Designing a minibinder against an anti-sigma factor antagonist

The target is an anti-sigma factor antagonist from Acidobacteriota, possibly one domain of a longer protein.

Target sequence: MRARAMQASVRQSGNATIVDVVGDIDLENSPRLRKTLLEALRQAPRVIVNLQQVGYIDSSGIASLVEGLKESQTRKTRFILFGLSKAAREVFRLTRLIHVFEVYETEEQALAA

The site is mostly helical. One stretch presents Ser59, Ser60, Ile62, Ala63, Val66, Glu67 and Lys70, and another adds Leu94, Thr95, Leu97 and Val100. Loops contribute the hydrophobic Leu27 and the charged Asp58 and Arg96. All structures and binding outcomes here come from computational prediction, and none has been measured.

The starting binder has 68 residues: SERAREILRRIREAIDRFGDRVPPGYRDQLEIFADLARDSADDPELLRAVRLLVAMLIRRMRRAAEQQ

It meets the target with its second and third helices. From the second, Tyr26 and Gln29 lie against the target's Leu27, Phe33 covers Ser59 and Ala63, and Leu36 rests on Val66 and Glu67. From the third, Ala49, Leu52 and Leu53 face the region around the target's Thr95, and Arg60 pairs with Asp58. Each round makes one or more substitutions in the parent sequence, the best design up to that point, and is compared with it.

Round 1 changes Leu36 to Phe, and the predicted consequence for complex formation is a large loss. Leu36, in the second helix, sits against the target's Val66 and Glu67, whereas the Phe variant cannot be placed on the target with confidence. A rigid aromatic ring may simply fit badly where the binder runs this close to a target helix.

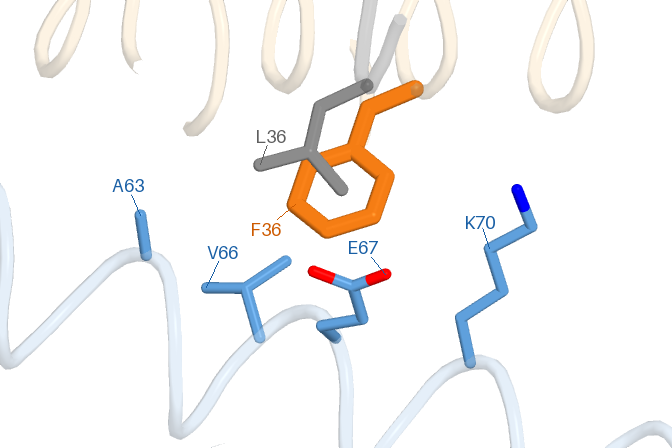
Leu36 to Phe beside the target's Ala63, Val66, Glu67 and Lys70, with the old side chain gray, the new one orange and target residues blue. The close-ups each come from a single predicted structure, whose polar contacts are dashed; the text counts only contacts that most of the models share.

In round 2, Arg60 to Ile is a large predicted loss for binding. The arginine reaches from the third helix to form a salt bridge with the target's Asp58. Isoleucine, short and uncharged, finds no stable partner, and the binder's Leu46 also slips off Val66. The missing charge pair is the likeliest cause.

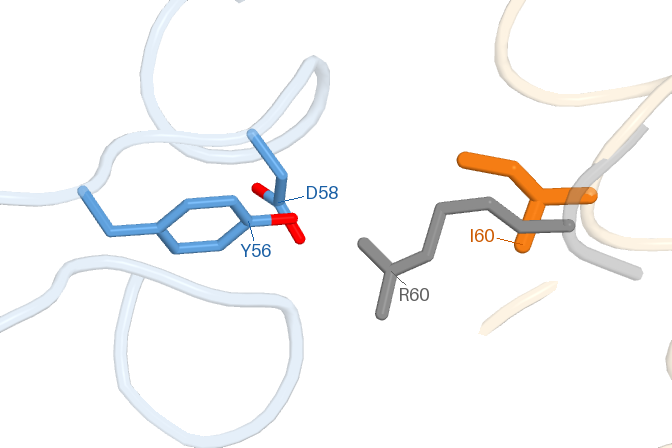
Arg60 to Ile, with the target's Tyr56 and Asp58.

The round 3 binder, with Glu45 to Lys, Arg48 to Lys and Leu57 to Ala, is expected to bind far less avidly than the parent sequence. Along the third helix, Lys45 settles on the target's Val100, which the glutamate only grazed, and Lys48 keeps a positive charge beside Arg96. Ala57 gives up leucine's contact with the target's Leu27, while the binder's Leu46 and Leu53 lose Val66 and Ser59 respectively. Thinner hydrophobic packing could explain the result, though no single substitution can be blamed.

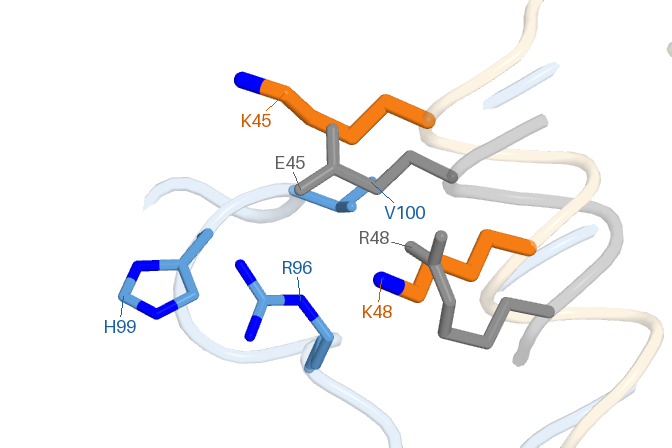
Arg48 to Lys and Glu45 to Lys, near the target's Arg96, His99 and Val100.

Round 4 combines Gly25 to Ala, Asp42 to Glu and Leu52 to Ile, and the computed effect on complex formation is a gain. Leu52 lay against the target's Thr95, and the isoleucine reaches Leu94 as well. Ala25 only brushes Leu27, as glycine did, although alanine generally stabilizes a helix better. Loop position 42 has no lasting target contact either way. The credit cannot be divided, and all three are carried forward. The binder's Leu46 loses Val66 here too, so that contact looks dispensable.

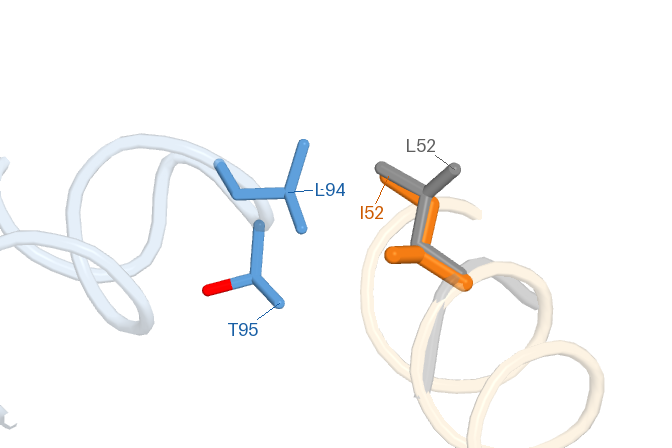
Leu52 to Ile, with the target's Leu94 and Thr95.

In round 5, Ser40 to Gln, Leu46 to Ala and Ile52 to His together are a large loss for modelled binding. In the parent, Ser40 hydrogen-bonds to the target's Lys70, Leu46 leans on the same lysine, and Ile52 covers Leu94 and Thr95. The variant has no reliable docked arrangement. Shrinking one hydrophobic side chain and making another polar may weaken two parts of the interface at once.

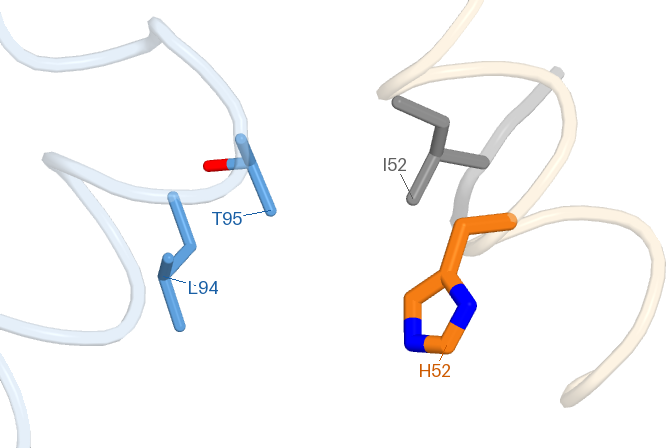
Ile52 to His beside the target's Leu94 and Thr95.

With Tyr26 to Lys, Asp39 to Glu and Leu53 to Phe, the round 6 binder should, by prediction, bind much less avidly than its parent. Tyr26 had covered the target's Leu27, Asp39 had been marginally in touch with Lys70, and Leu53 had nestled among Ser59, Ile62 and Thr95. No trustworthy complex emerges. Crowding at position 53 and the loss of the ring at 26 are both plausible causes.

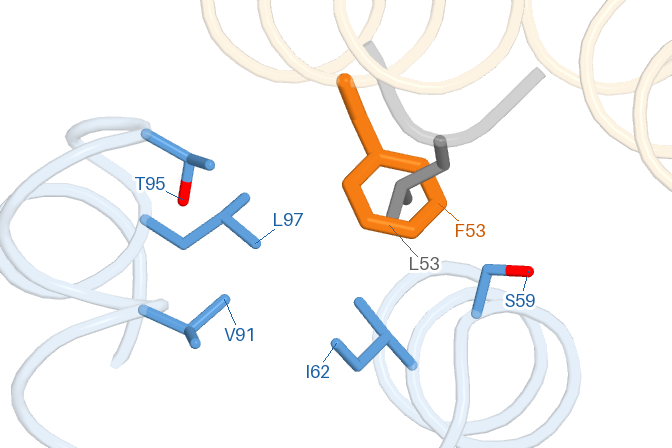
Leu53 to Phe among the target's Ser59, Ile62, Val91, Thr95 and Leu97.

Round 7 takes Gln29 to Val, with a large loss as the predicted consequence for the complex. This second-helix position contacts the target's Leu27 and Ser60 both before and after, although the binder's Leu57 comes away from Leu27. The contacts hardly account for so large an effect. Valine's short, branched side chain is less comfortable in a helix and lacks glutamine's polar tip, either of which might matter.

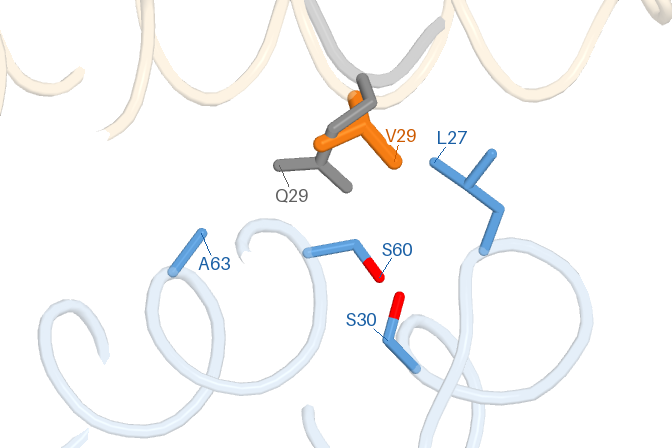
Gln29 to Val, with the target's Leu27, Ser30, Ser60 and Ala63.

In round 8, the pairing of Leu36 to Met with Ile52 to Thr is a large computed loss for binding. Leu36 rests on the target's Glu67 in this parent, and methionine spreads onto Ala63 and Val66 too. Thr52 keeps Thr95 but lets go of Leu94. Broader contact at 36 evidently does not ensure a better design, and either the floppier methionine or the smaller, more polar threonine could be responsible.

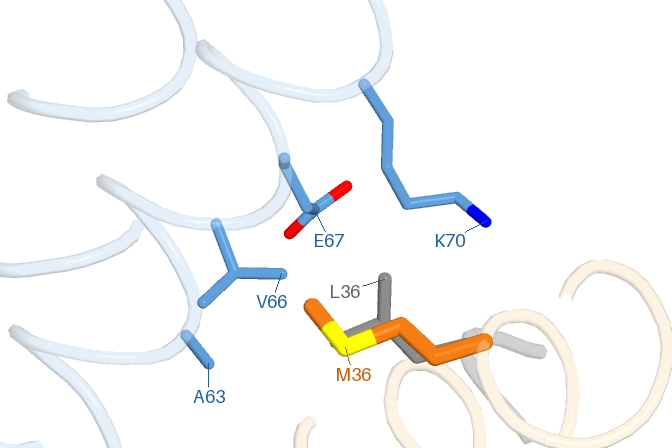
Leu36 to Met near the target's Ala63, Val66, Glu67 and Lys70.

The round 9 binder carries Gln29 to Met and Leu53 to Met and is predicted to bind far less avidly than the parent sequence. Gln29 had met the target's Leu27 and Ser60, and Leu53 had met Ser59, Ile62 and Thr95, but the variant's placement is uncertain. Both replacements are roughly the size of the originals, which suggests that shape or polarity matters at one or both positions.

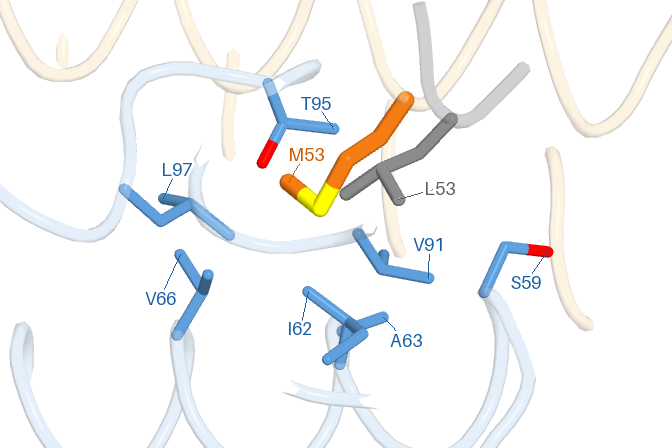
Leu53 to Met among the target's Ser59, Ile62, Ala63, Val66, Val91, Thr95 and Leu97.

Round 10 brings Gln29 to Thr, Ala49 to Tyr and Leu53 to Asn, and the modelled consequence for complex formation is a large loss. Besides altering the same two contact positions, it puts a bulky ring where the third helix's Ala49 lay against the target's Leu97. The binder no longer docks convincingly. A clash at 49 is possible, as is the cost of a polar amide facing the target's Ile62.

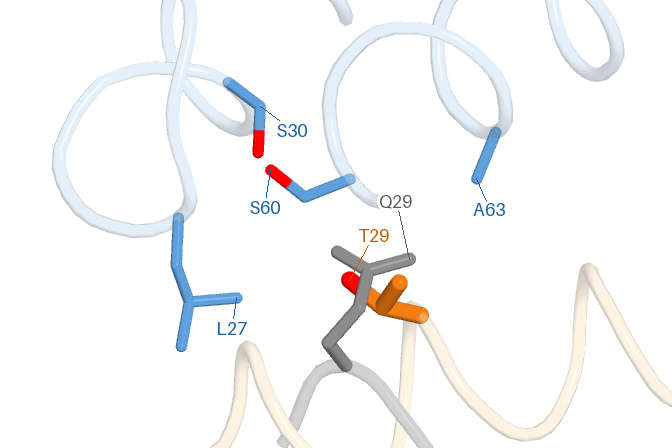
Gln29 to Thr, with the target's Leu27, Ser30, Ser60 and Ala63.

In round 11, Asp43 to Glu with Val50 to Leu is a predicted gain for binding. Asp43, in the loop between the second and third helices, had no consistent target contact, but glutamate is a methylene longer and forms a salt bridge with the target's Lys70. Position 50 stays out of the interface, though the neighbouring Ala49 now also touches Thr95. The salt bridge is an attractive explanation, but Leu50 may help from within the binder. Both enter the parent sequence.

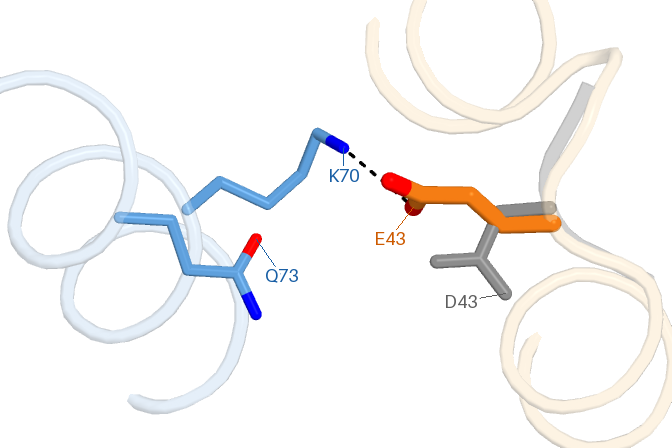
Asp43 to Glu, with the target's Lys70 and Gln73.

The round 12 binder, with Ile7 to Val, is expected to bind about as avidly as its parent. The position is in the first helix, and neither side chain engages the target, so trimming one methyl group presumably changes little. The parent keeps Ile7.

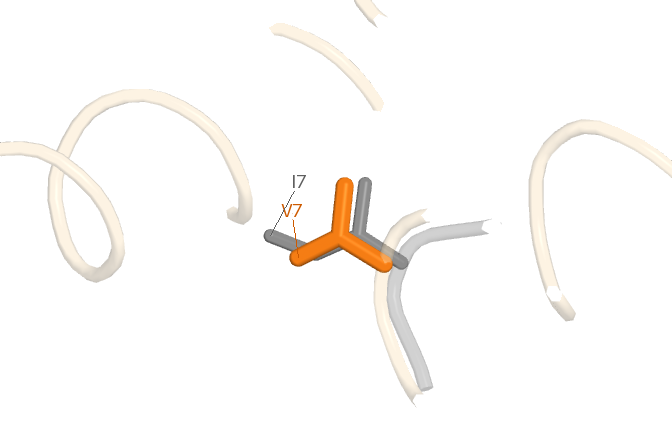
Ile7 to Val, with no target residue near enough to be drawn.

Round 13 changes Ala49 to Met, and the predicted result for complex formation is a large loss. Alanine fits against the target's Thr95 and Leu97. Methionine keeps Leu97 and reaches Val66, but both it and the binder's Leu53 lose Thr95. The longer side chain probably props the third helix away from that residue, consistent with the result when tyrosine was among the substitutions.

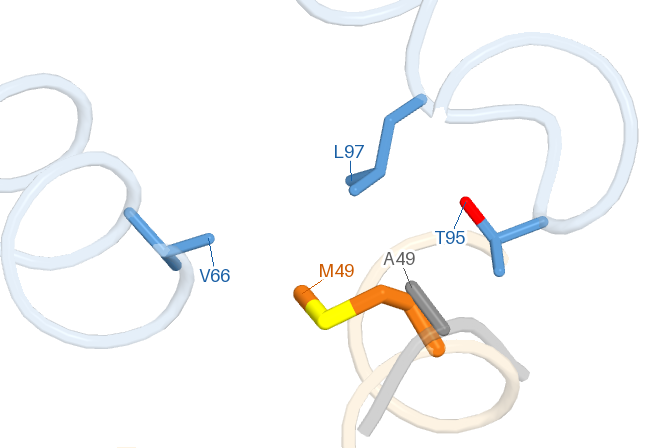
Ala49 to Met, with the target's Val66, Thr95 and Leu97.

In round 14, Leu46 to Ile, Arg48 to Thr and Leu57 to Met together are about binding-neutral by prediction. Ile46 trades packing on the target's Lys70 for glancing contacts with it and its surroundings. Thr48 removes a positive charge next to Arg96 but also most of the packing there. Met57 skims Leu27 and Ser59, much as leucine does in this parent, and also Ser60, while the binder's Met56 gains Ser59. Small effects may cancel, and none of the three is kept.

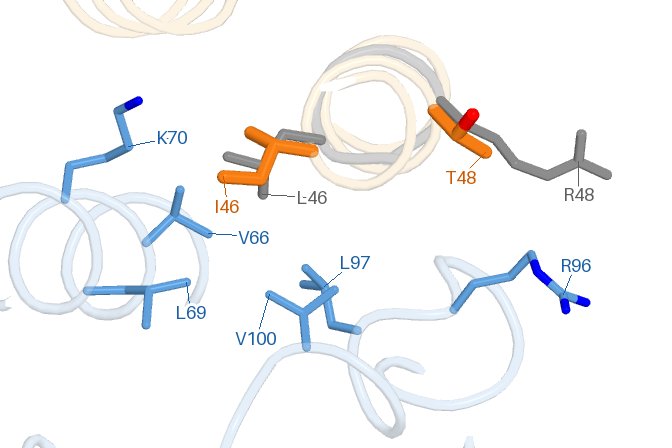
Leu46 to Ile and Arg48 to Thr, with the target's Val66, Leu69, Lys70, Arg96, Leu97 and Val100.

With Tyr26 to Arg, the round 15 binder is modelled to bind much less avidly than the parent sequence. Arginine still lies on the target's Leu27, and farther along the second helix Ser40 loses its hydrogen bond to Lys70. The contacts give only a partial account, but a flat ring probably covers leucine better than a flexible, charged chain does. That would also fit the earlier variant containing Lys26.

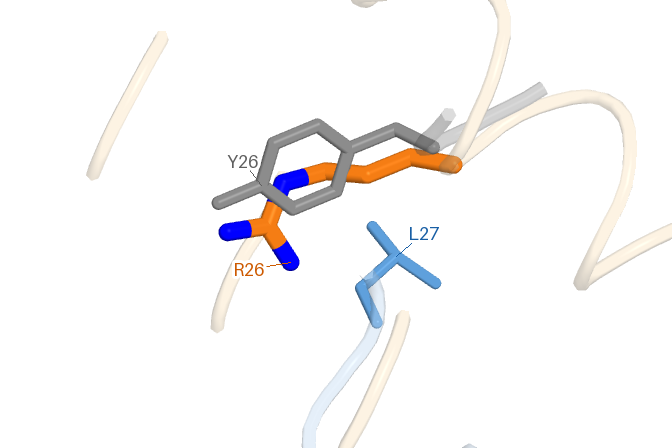
Tyr26 to Arg beside the target's Leu27.

Round 16 changes Phe18 to Tyr, with no appreciable difference predicted for complex formation. This first-helix position has no regular contact with the target before or after, and the added hydroxyl appears to be tolerated. Phe18 stays.

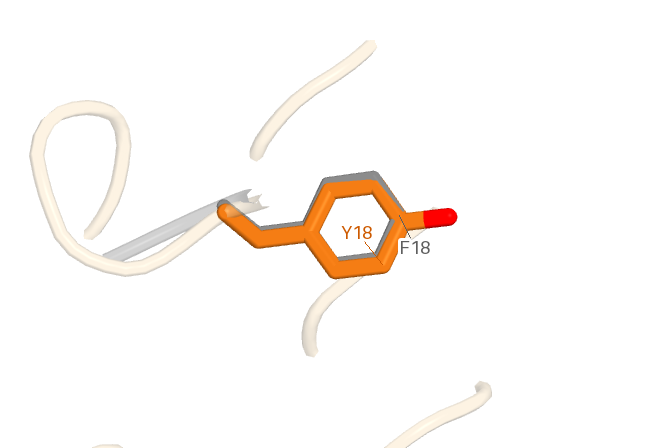
Phe18 to Tyr, with no target residue close enough to show.

In round 17, Glu45 to Tyr, Arg48 to Gln and Ala49 to Gln amount to a large predicted loss for binding. In the parent, Glu45 grazes the target's Val100, Arg48 lies along Arg96, and Ala49 meets Thr95 and Leu97. The variant finds no dependable position. Given what methionine did alone, enlarging Ala49 is the leading suspect, though the other two may contribute.

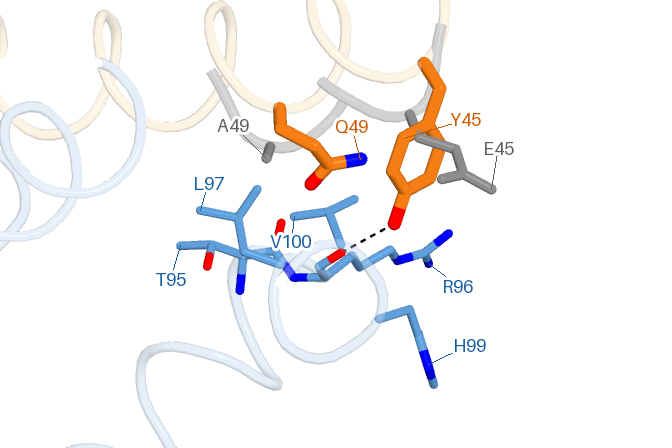
Ala49 to Gln and Glu45 to Tyr, with the target's Thr95, Arg96, Leu97, His99 and Val100.

The round 18 binder, with Ser40 to Arg, Glu43 to Gln and Ala49 to Tyr, is expected to bind far less avidly than its parent. Ser40 and Glu43 had held the target's Lys70 by a hydrogen bond and a salt bridge. The substitutions bring a like charge toward that lysine, neutralize its partner and add bulk where Ala49 faced Thr95 and Leu97. Any of these could explain why no credible complex is obtained.

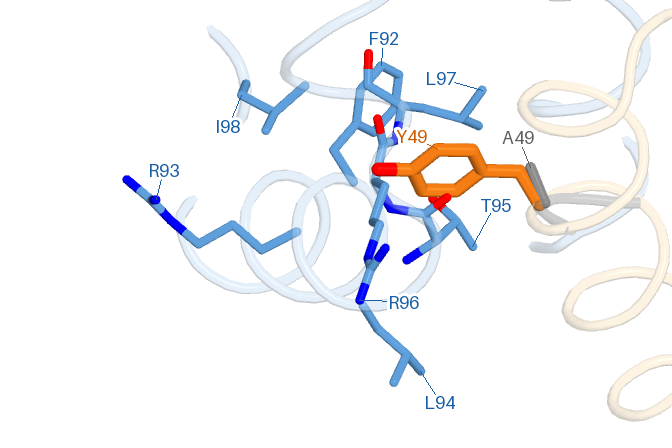
Ala49 to Tyr, with the variant laid onto the earlier design's pose, beside the target's residues Phe92 through Ile98.

Round 19 changes Leu57 to Phe, and the predicted consequence for complex formation is a gain. Leucine only skirted the target's Leu27 and Ser59, whereas the larger ring packs against Leu27, apparently filling space left open. The binder's Ser40 loses its hydrogen bond to Lys70, so that bond seems expendable and is unlikely to explain the Arg26 result alone. Phe57 is kept.

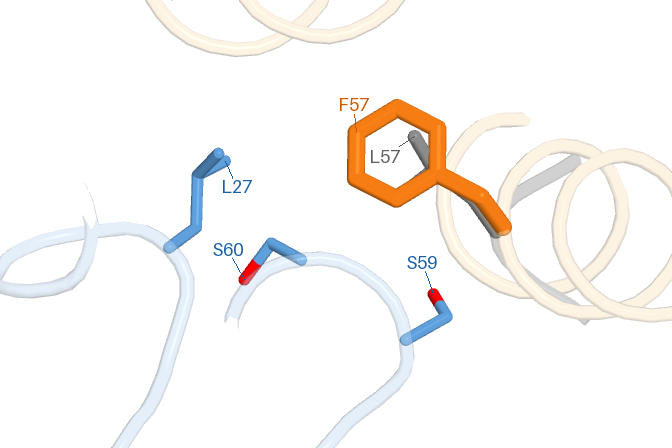
Leu57 to Phe, with the target's Leu27, Ser59 and Ser60.

This is the best design overall, with a confidently modelled interface and far better predicted binding than the start. It carries Gly25 to Ala, Asp42 to Glu, Asp43 to Glu, Val50 to Leu, Leu52 to Ile and Leu57 to Phe.

Final sequence: SERAREILRRIREAIDRFGDRVPPAYRDQLEIFADLARDSAEEPELLRALRILVAMFIRRMRRAAEQQ

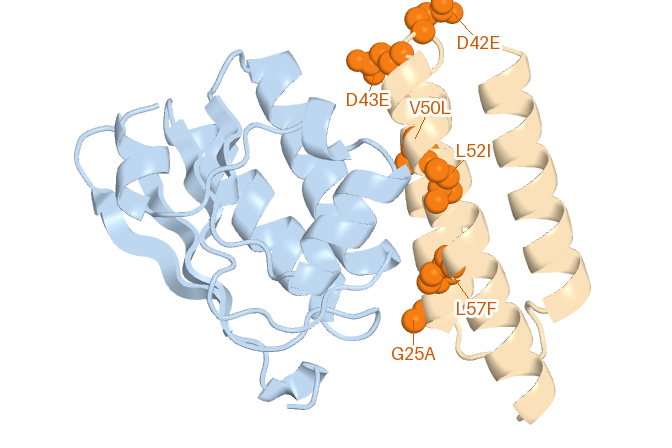
The final complex, with the target pale blue, the binder pale orange and side chains that differ from the start as orange spheres.

The predictions favor a binder that encloses the target's Leu27, with aromatic rings at binder positions 26 and 57, glutamine at 29 and Ala25 alongside. In the middle, they favor leucine at 36 against Val66 and Glu67, and a small side chain at 49 against Thr95 and Leu97. The best design also has Ile52 on Thr95 and Leu53 on Ser59, Ile62 and Thr95, although these positions were only changed in combination. Its Ile32 on Glu67 and Phe33 on Ser59 and Ala63 were never varied.

At the edges, the predictions favor complementary charges with enough reach: Arg60 for the target's Asp58 and, less certainly, Glu43 for Lys70, which the backbone of the binder's Asp39 also engages. They argue against bulk at 49, phenylalanine at 36, a positive side chain at 26, valine at 29 and removing the charge at 60. Conservative substitutions in the first helix, away from the target, make little predicted difference.